Student: What is the starting design, and how does it sit on its target?

The target is a response regulator from Alphaproteobacteria, possibly just one domain of it: MQDLRPLHSTPLRIFCVEDNPLIVCHLEMMIEDMGHRFVGSTESFADLQNHVDPSAIDCALVDIDLCDGATGPQAVAWLAANGIPSAFVTGQELTAEQHSSGVVCTIGKPVTAPSLATSLAALARALDGNRTTSHCRDSIPLVQTSETTPALR

The starting design is a helical minibinder of 63 residues: SEEELVERIYAFFFERALARERRRHPDLSPAELERRAEEQQDADMPTPLAYLRERGLLDRFLR

Co-folded model of the target and the binder:
């Protein structure tokens, strides 16, 4: 009936949509240092939607500019449709239009441990809100246009 | 040596930054793309490199 349990940090399964491999490596190390689990990365929205299993992901960190264009907002929308809250990682302030993409929060570059931790807490809250609705997320089942390409570098 | 590794990481990321700017702005001149890539590298690189260096993880990223 009542959710009076103390807050506890459950390890999050965190995915990165980012085409800069140094940033991916840095994020991976910080994620693991915080006791969370880095579950993968991809460099484009096309690869995300065609090759990544959303059921393996609790939340995501998404760059606005990817190797297939400025598709970060589309990636956020796709992830949100799968019940996966996301944060942008960006070097500049978001436009009002980017705020309306459904992203939970932003992390400014350069990413620091405190800013990442704050953003993961927000993502964890959003994740809990998604899971308390009467509708579970659906997997994205249908479109398969290319082979799986793992994130590299 | 660590210095050689850092130099290779910078060179690698310059090339990726340049390729990214070229994809995003195919109408800009090569000189303008290079300037953008250099600015991006200068803004983005120092913090991740310092983090990885402090933890002894630069080798993991590049040989």
């Amino acid at each position: 009936m009542q959710d009076l349990r103390p807050l506890h940090s459950t390890p999050l399964r965190i995915f990165c949509v980012e085409d800069n491999p140094l940033i991916v490596c840095h994020l991976e190390m910080m994620i693991e240092d915080m006791g969370h689990r880095f579950v993968g990365s991809t460099e484009s929205f096309a690869d995300l939607q065609n090759h990544v299993d959303p059921s393996a992901i609790d939340c995501a960190l998404v760059d606005i500019d990817l190797c297939d264009g400025a598709t970060g907002p589309q990636a956020v929308a796709w992830l949100a449709a799968n019940g996966i809250p996301s944060a942008f990682v960006t070097g500049q302030e978001l436009t009002a239009e980017q705020h309306s993409s459904g992203v939970v929060c932003t992390i400014g570059k350069p990413v620091t441990a405190p800013s990442l931790a704050t953003s993961l807490a927000a993502l964890a809250r959003a994740l809990d809100g998604n899971r308390t609705t009467s509708h579970c997320r659906d997997s994205i089942p249908l479109v398969q246009t290319s082979e799986t390409t793992p994130a590299l570098r | 040596s660590e210095e050689e590794l850092v130099e290779r990481i910078y060179a690698f990321f310059f090339e990726r930054a340049l390729a990214r700017e070229r994809r995003r702005h195919p109408d800009l001149s090569p000189a303008e793309l290079e300037r953008r890539a250099e600015e991006q590298q200068d803004a983005d690189m120092p913090t991740p490199l310092a983090y990885l260096r402090e933890r002894g993880l630069l080798d993991r990223f590049l040989r």

Tutor: The prediction finds no dependable way to seat it on the target. All the structures and binding changes here are computed by a model that assesses predicted interfaces, and none is measured.

Student: With that design as the current lead, what does L57I in the binder's third helix do?

Tutor: Predicted binding is essentially unchanged. The leucine has no reliable placement, while the isoleucine rests against the target's M29. Moving the branch of a hydrophobic side chain is a modest change, and this contact brings no clear advantage, so the mutation is not kept.

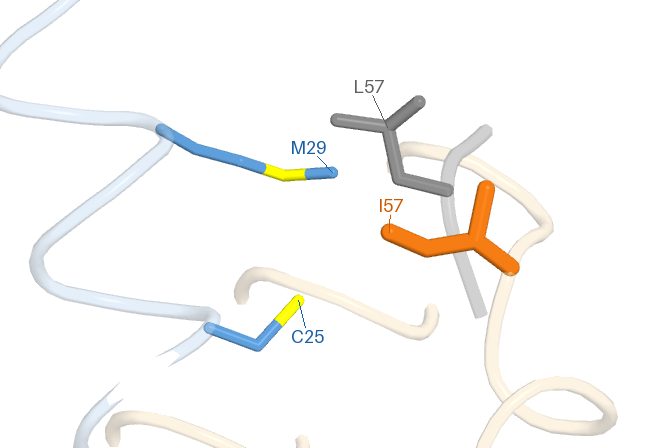
L57I near target C25 and M29, with the old side chain gray, the new one orange and the target's residues blue. Here and below, any dashes link polar atoms that lie close in one sampled model; the discussion ignores those that don't recur across predictions.

Student: What about R16L in the first helix together with Y51F in the second?

Tutor: The pair is disfavored by the calculation. One mutation removes a positive charge and the other a hydroxyl group. The binder's placement is uncertain before and after, so contacts offer no explanation, and neither mutation can be blamed alone.

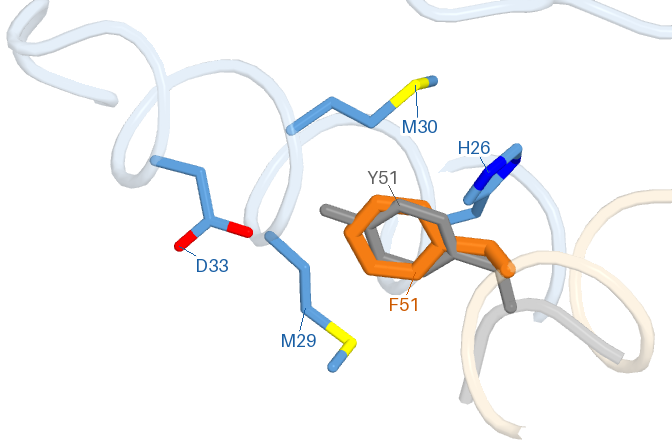
Y51F with target H26, M29, M30 and D33.

Student: And R23N, in the first helix?

Tutor: The calculation sees no real difference. A long, charged side chain with no settled position gives way to a short, neutral one that finds no consistent partner on the target. R23 stays.

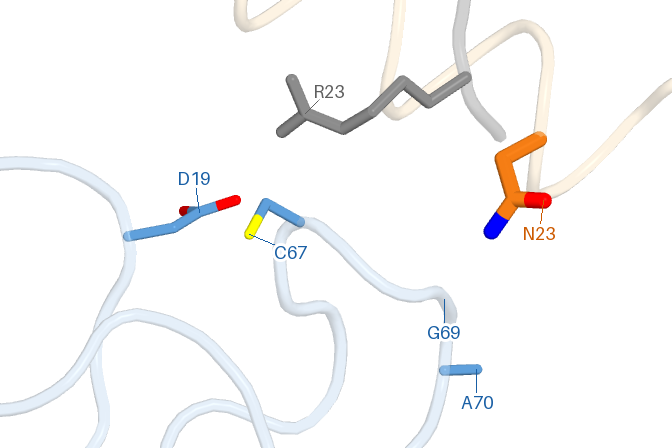
R23N with target D19, C67, G69 and A70.

Student: How does P48H in the second helix fare?

Tutor: It comes out about level with the current lead in predicted binding. The histidine lies against the target's L22, whereas the proline cannot be placed reliably. That touch between a polar ring and a leucine apparently adds little, and it is not carried forward.

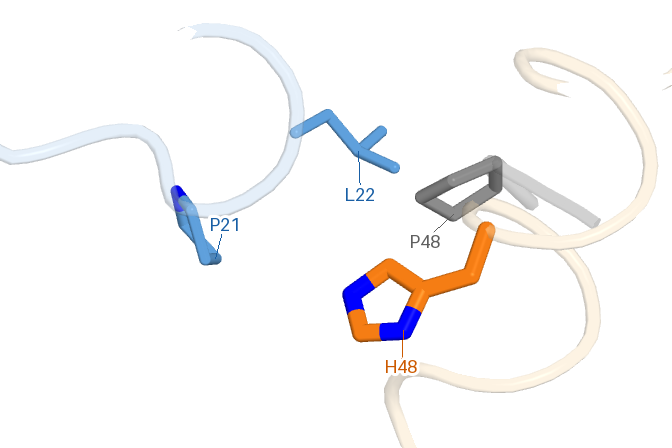
P48H with target P21 and L22, the old binder overlaid on the new pose.

Student: What if R55, also in the second helix, becomes histidine?

Tutor: R55H is neither favored nor disfavored by the calculation. The side chain becomes shorter and mostly uncharged, but both versions lack a trustworthy position on the target, so there are no contacts to compare.

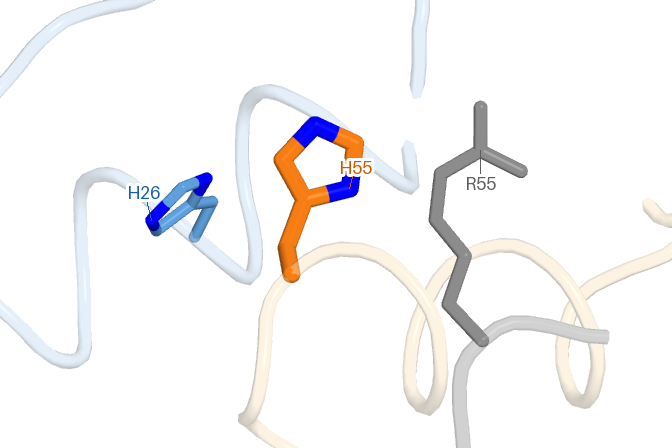
R55H with target H26, the old binder overlaid on the new pose.

Student: What does D44S do in that helix?

Tutor: This design is predicted to bind more weakly. Serine removes a negative charge and shortens the side chain. The charge might matter, but with neither design firmly placed, that is only a guess.

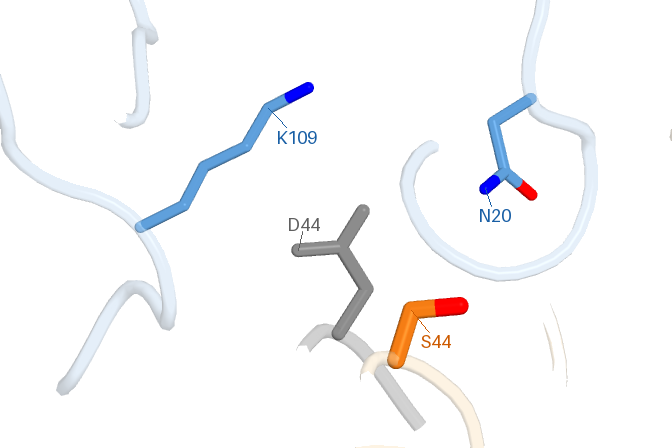
D44S with target N20 and K109.

Student: And P48L?

Tutor: The predicted binding hardly moves. Leucine is hydrophobic and generally suits a helix better than proline, yet the binder remains without a definite pose. Those properties alone seem insufficient here.

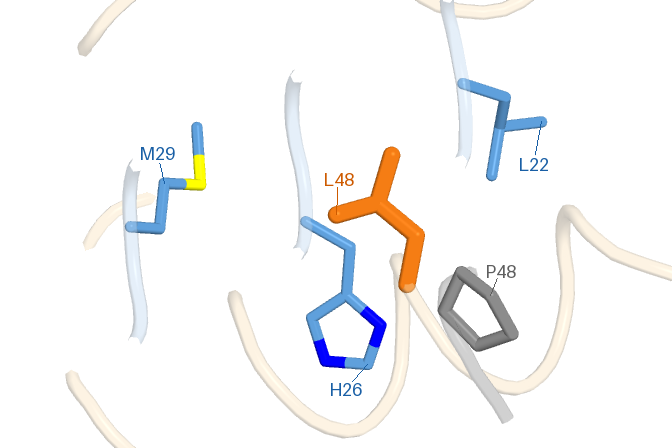
P48L with target L22, H26 and M29.

Student: Back in the first helix, what happens with R20N?

Tutor: The calculation rates it much like the current lead. The arginine has no dependable partners in the starting design, and the asparagine merely grazes the target's S41. The mutation is left behind.

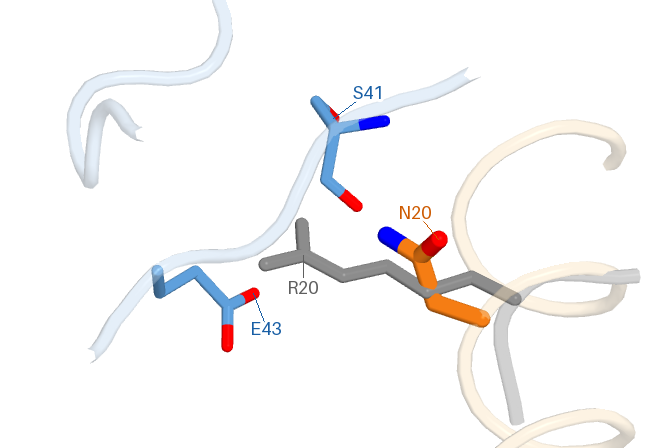
R20N with target S41 and E43, the old binder overlaid on the new pose.

Student: And R20Y at the same position?

Tutor: Tyrosine is disfavored by the calculation. Neither design settles on the target, so contacts cannot tell us why. Since asparagine also removes the charge and is tolerated, the bulky ring may be the trouble. The starting design is still the current lead.

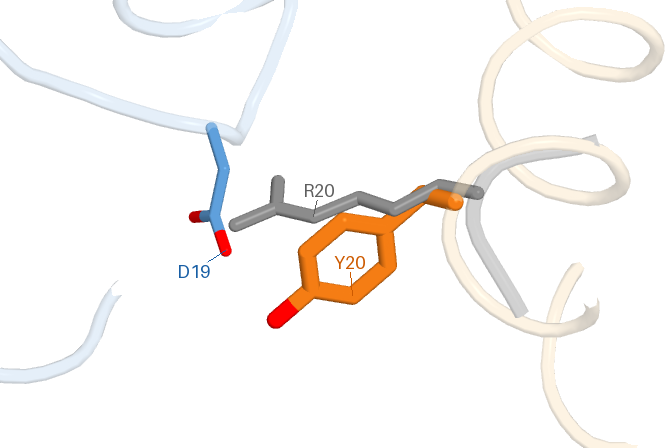
R20Y with target D19.

Student: What does P48F give?

Tutor: It is predicted to bind far more tightly, and it becomes the current lead. Where the proline had no reliable location, the phenylalanine nestles against L22, C25, H26 and M29, which line one face of a target helix. A broad, nonpolar ring suits this largely hydrophobic patch. Histidine and leucine gave no such gain, which suggests that the site rewards flat shape and hydrophobicity together.

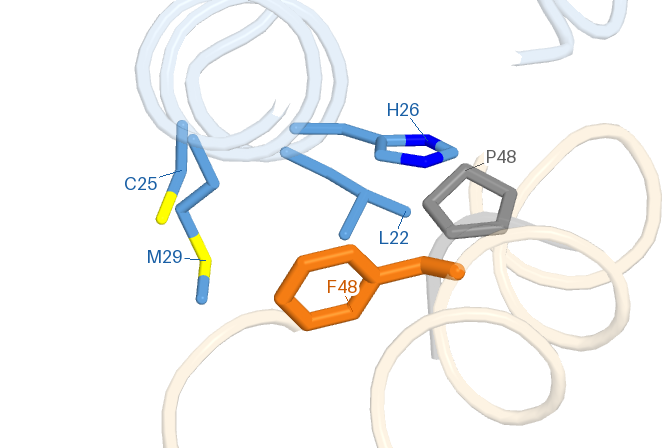
P48F with target L22, C25, H26 and M29.

Student: Building on that, what about F13L in the first helix?

Tutor: The calculation strongly disfavors it. In the current lead, F13 covers the target's P21, L22 and C25, adjoining the patch under the binder's F48. With leucine, the binder no longer has a dependable pose. The smaller side chain probably cannot cover enough of that surface, so F13 stays.

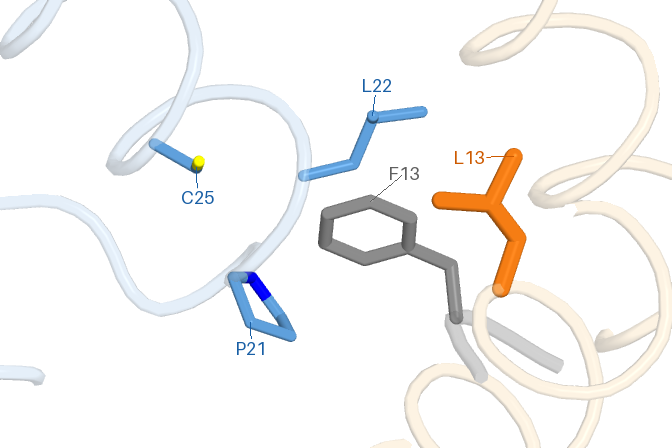
F13L with target P21, L22 and C25, the variant overlaid on the earlier design's pose.

Student: How about F48Y?

Tutor: Predicted binding is much weaker. The phenylalanine's fit against the target's L22, C25, H26 and M29 gives way to an uncertain placement. Tyrosine differs only by a hydroxyl, which may crowd the site or be buried without a hydrogen-bonding partner. That would fit with the polar ring of histidine bringing no gain here. F48 is retained.

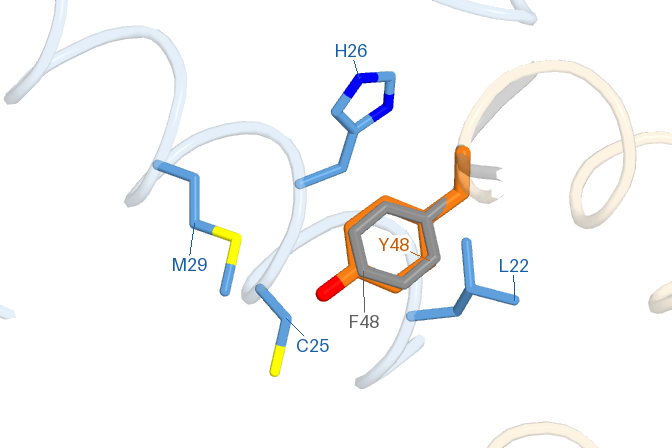
F48Y with target L22, C25, H26 and M29.

Student: What happens when D44E and L57R are made together?

Tutor: The combination is favored by the calculation, and both mutations enter the current lead. D44 already lies against the target's L22 and I23, and the longer glutamate keeps those contacts while reaching P110 in a loop. L57 only brushes the target's M29, whereas arginine lies along it and forms a salt bridge with D33. Its hydrocarbon stem and charged tip suit a methionine with an acid nearby.

The binder's Y51 also shifts its hydrogen bond from the backbone of M29 to D33. Any of these changes could contribute, and the gain cannot be assigned to either mutation alone.

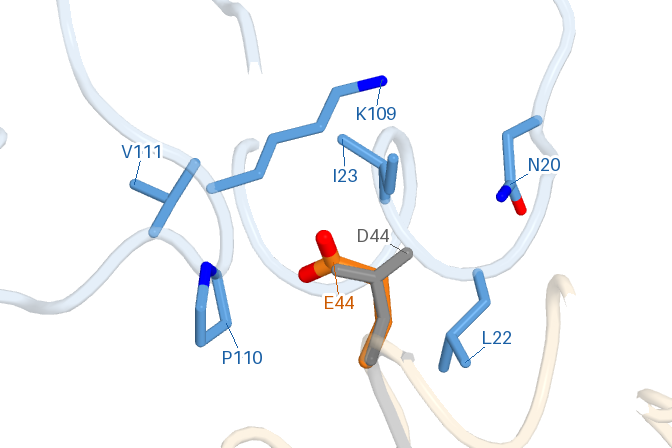
D44E with target N20, L22, I23, K109, P110 and V111.

Student: What does E44R do from there?

Tutor: That design is predicted to bind far more weakly. Arginine still touches the target's L22 and I23, but it loses P110 and brings a positive charge close to the target's K109. Repulsion is a likely cause. Together with the earlier result for serine, this suggests that position 44 prefers an acid, and E44 stays.

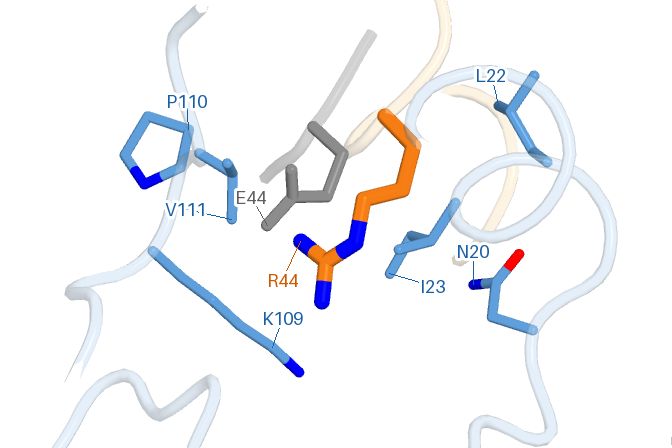
E44R with target N20, L22, I23, K109, P110 and V111.

Student: And A43V, next door in the binder's second helix?

Tutor: Weaker binding is predicted. Alanine and valine both make only glancing contact with the target's P110, so the contacts do not account for the difference. Valine is generally less comfortable in a helix, which may be a factor. The alanine is kept.

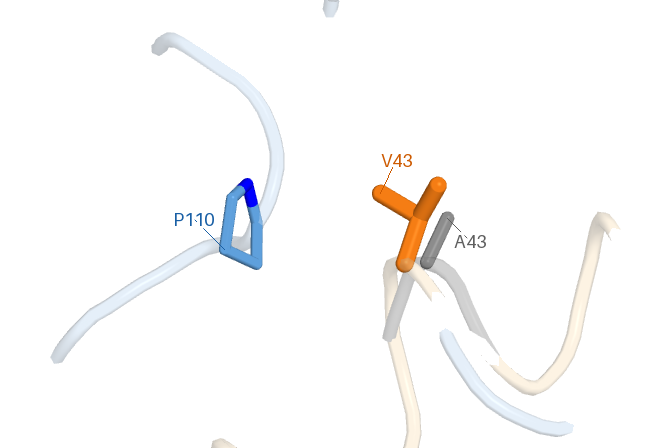
A43V with target P110.

Student: What about Y51K, further along that helix?

Tutor: It is heavily disfavored by the calculation. The tyrosine spreads over the target's H26, M29 and M30 and hydrogen-bonds to D33. Lysine makes a salt bridge with D33 and still touches M29, but gives up H26 and M30.

The rest of the interface shifts too. The binder's E44 gains a hydrogen bond to H26, and its R55 settles against M29 and hydrogen-bonds to that residue's backbone. Meanwhile, the binder's R23 loses its salt bridge with the target's E43, T47 leaves P110, and R57 comes off M29. The new polar contacts apparently cannot replace the ring's broad coverage and the arrangement it supports. Y51 remains.

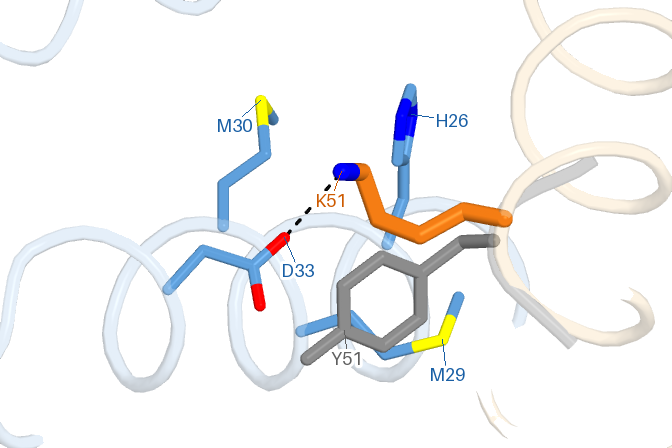
Y51K with target H26, M29, M30 and D33, the old binder overlaid on the new pose.

Student: How does R20F fare in the current lead?

Tutor: The model expects it to bind more weakly. Here R20 lies against the target's D19 and N20 and forms a salt bridge with D19. Phenylalanine touches the target's D19, E43 and C67, but cannot make that bridge and puts a nonpolar ring beside acidic groups. Tyrosine was also disfavored, so this polar loop region seems a poor home for aromatics. The charge may help in this pose, though asparagine was tolerated in the starting design. R20 is kept.

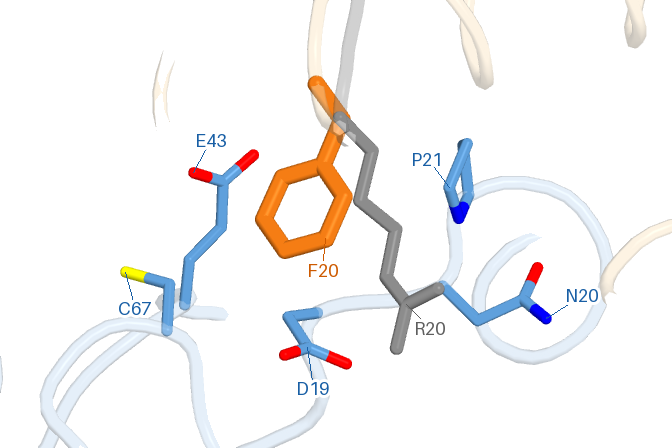
R20F with target D19, N20, P21, E43 and C67.

Student: And F13W?

Tutor: Tryptophan is predicted to bind more tightly, and this design becomes the current lead. It meets the same target residues as phenylalanine, P21, L22 and C25, so no new partner explains the gain. Its larger ring system plausibly covers them more fully, in keeping with the steep predicted loss for the smaller leucine.

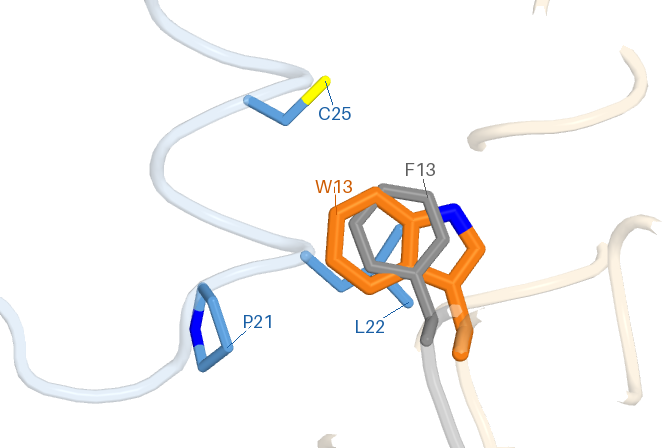
F13W with target P21, L22 and C25.

Student: Which design is best overall?

Tutor: The one we have just reached, carrying F13W, D44E, P48F and L57R. It is predicted to bind far more tightly than the start, and its interface is modelled with confidence.

Its sequence is: SEEELVERIYAFWFERALARERRRHPDLSPAELERRAEEQQDAEMPTFLAYLRERGRLDRFLR

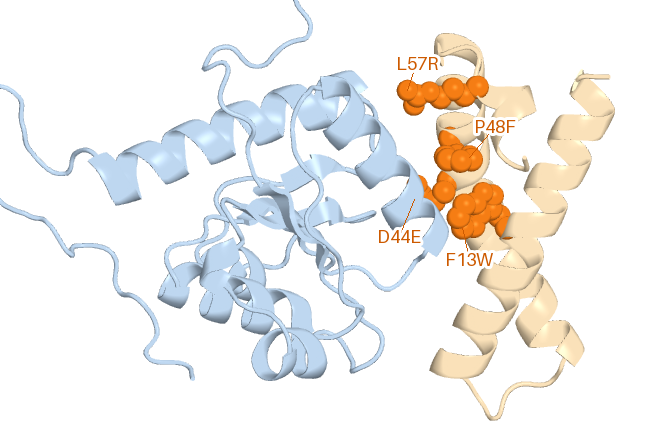
The whole final complex, with the target pale blue, the binder pale orange and the side chains that differ from the start as orange spheres.

Student: So what does this target want from a binder?

Tutor: The predictions favor aromatic coverage of the target's helical surface from P21 to M30. That means phenylalanine at binder position 48 over L22, C25, H26 and M29, and a large ring at 13, preferably tryptophan, over P21, L22 and C25. Tyrosine at 51 covers H26 and M30 while hydrogen-bonding to D33. The binder's M45, L52 and F61 add hydrophobic contact with L22, M29 and C25 respectively, though they are not varied here.

Around that core, the predictions favor complementary charges. An acid suits position 44, near the target's K109 and P110, and arginine at 57 pairs with D33, although E44 and R57 are only assessed as a joint addition. In the final model, the binder's R20 and R24 form salt bridges with the target's D19, its R23 pairs with E43, and its Q40 hydrogen-bonds to N20.

The calculation argues against shrinking the ring at 13, adding a hydroxyl at 48 or trading the ring at 51 for lysine. It also disfavors aromatics at 20, valine at 43, and serine or especially a positive charge at 44.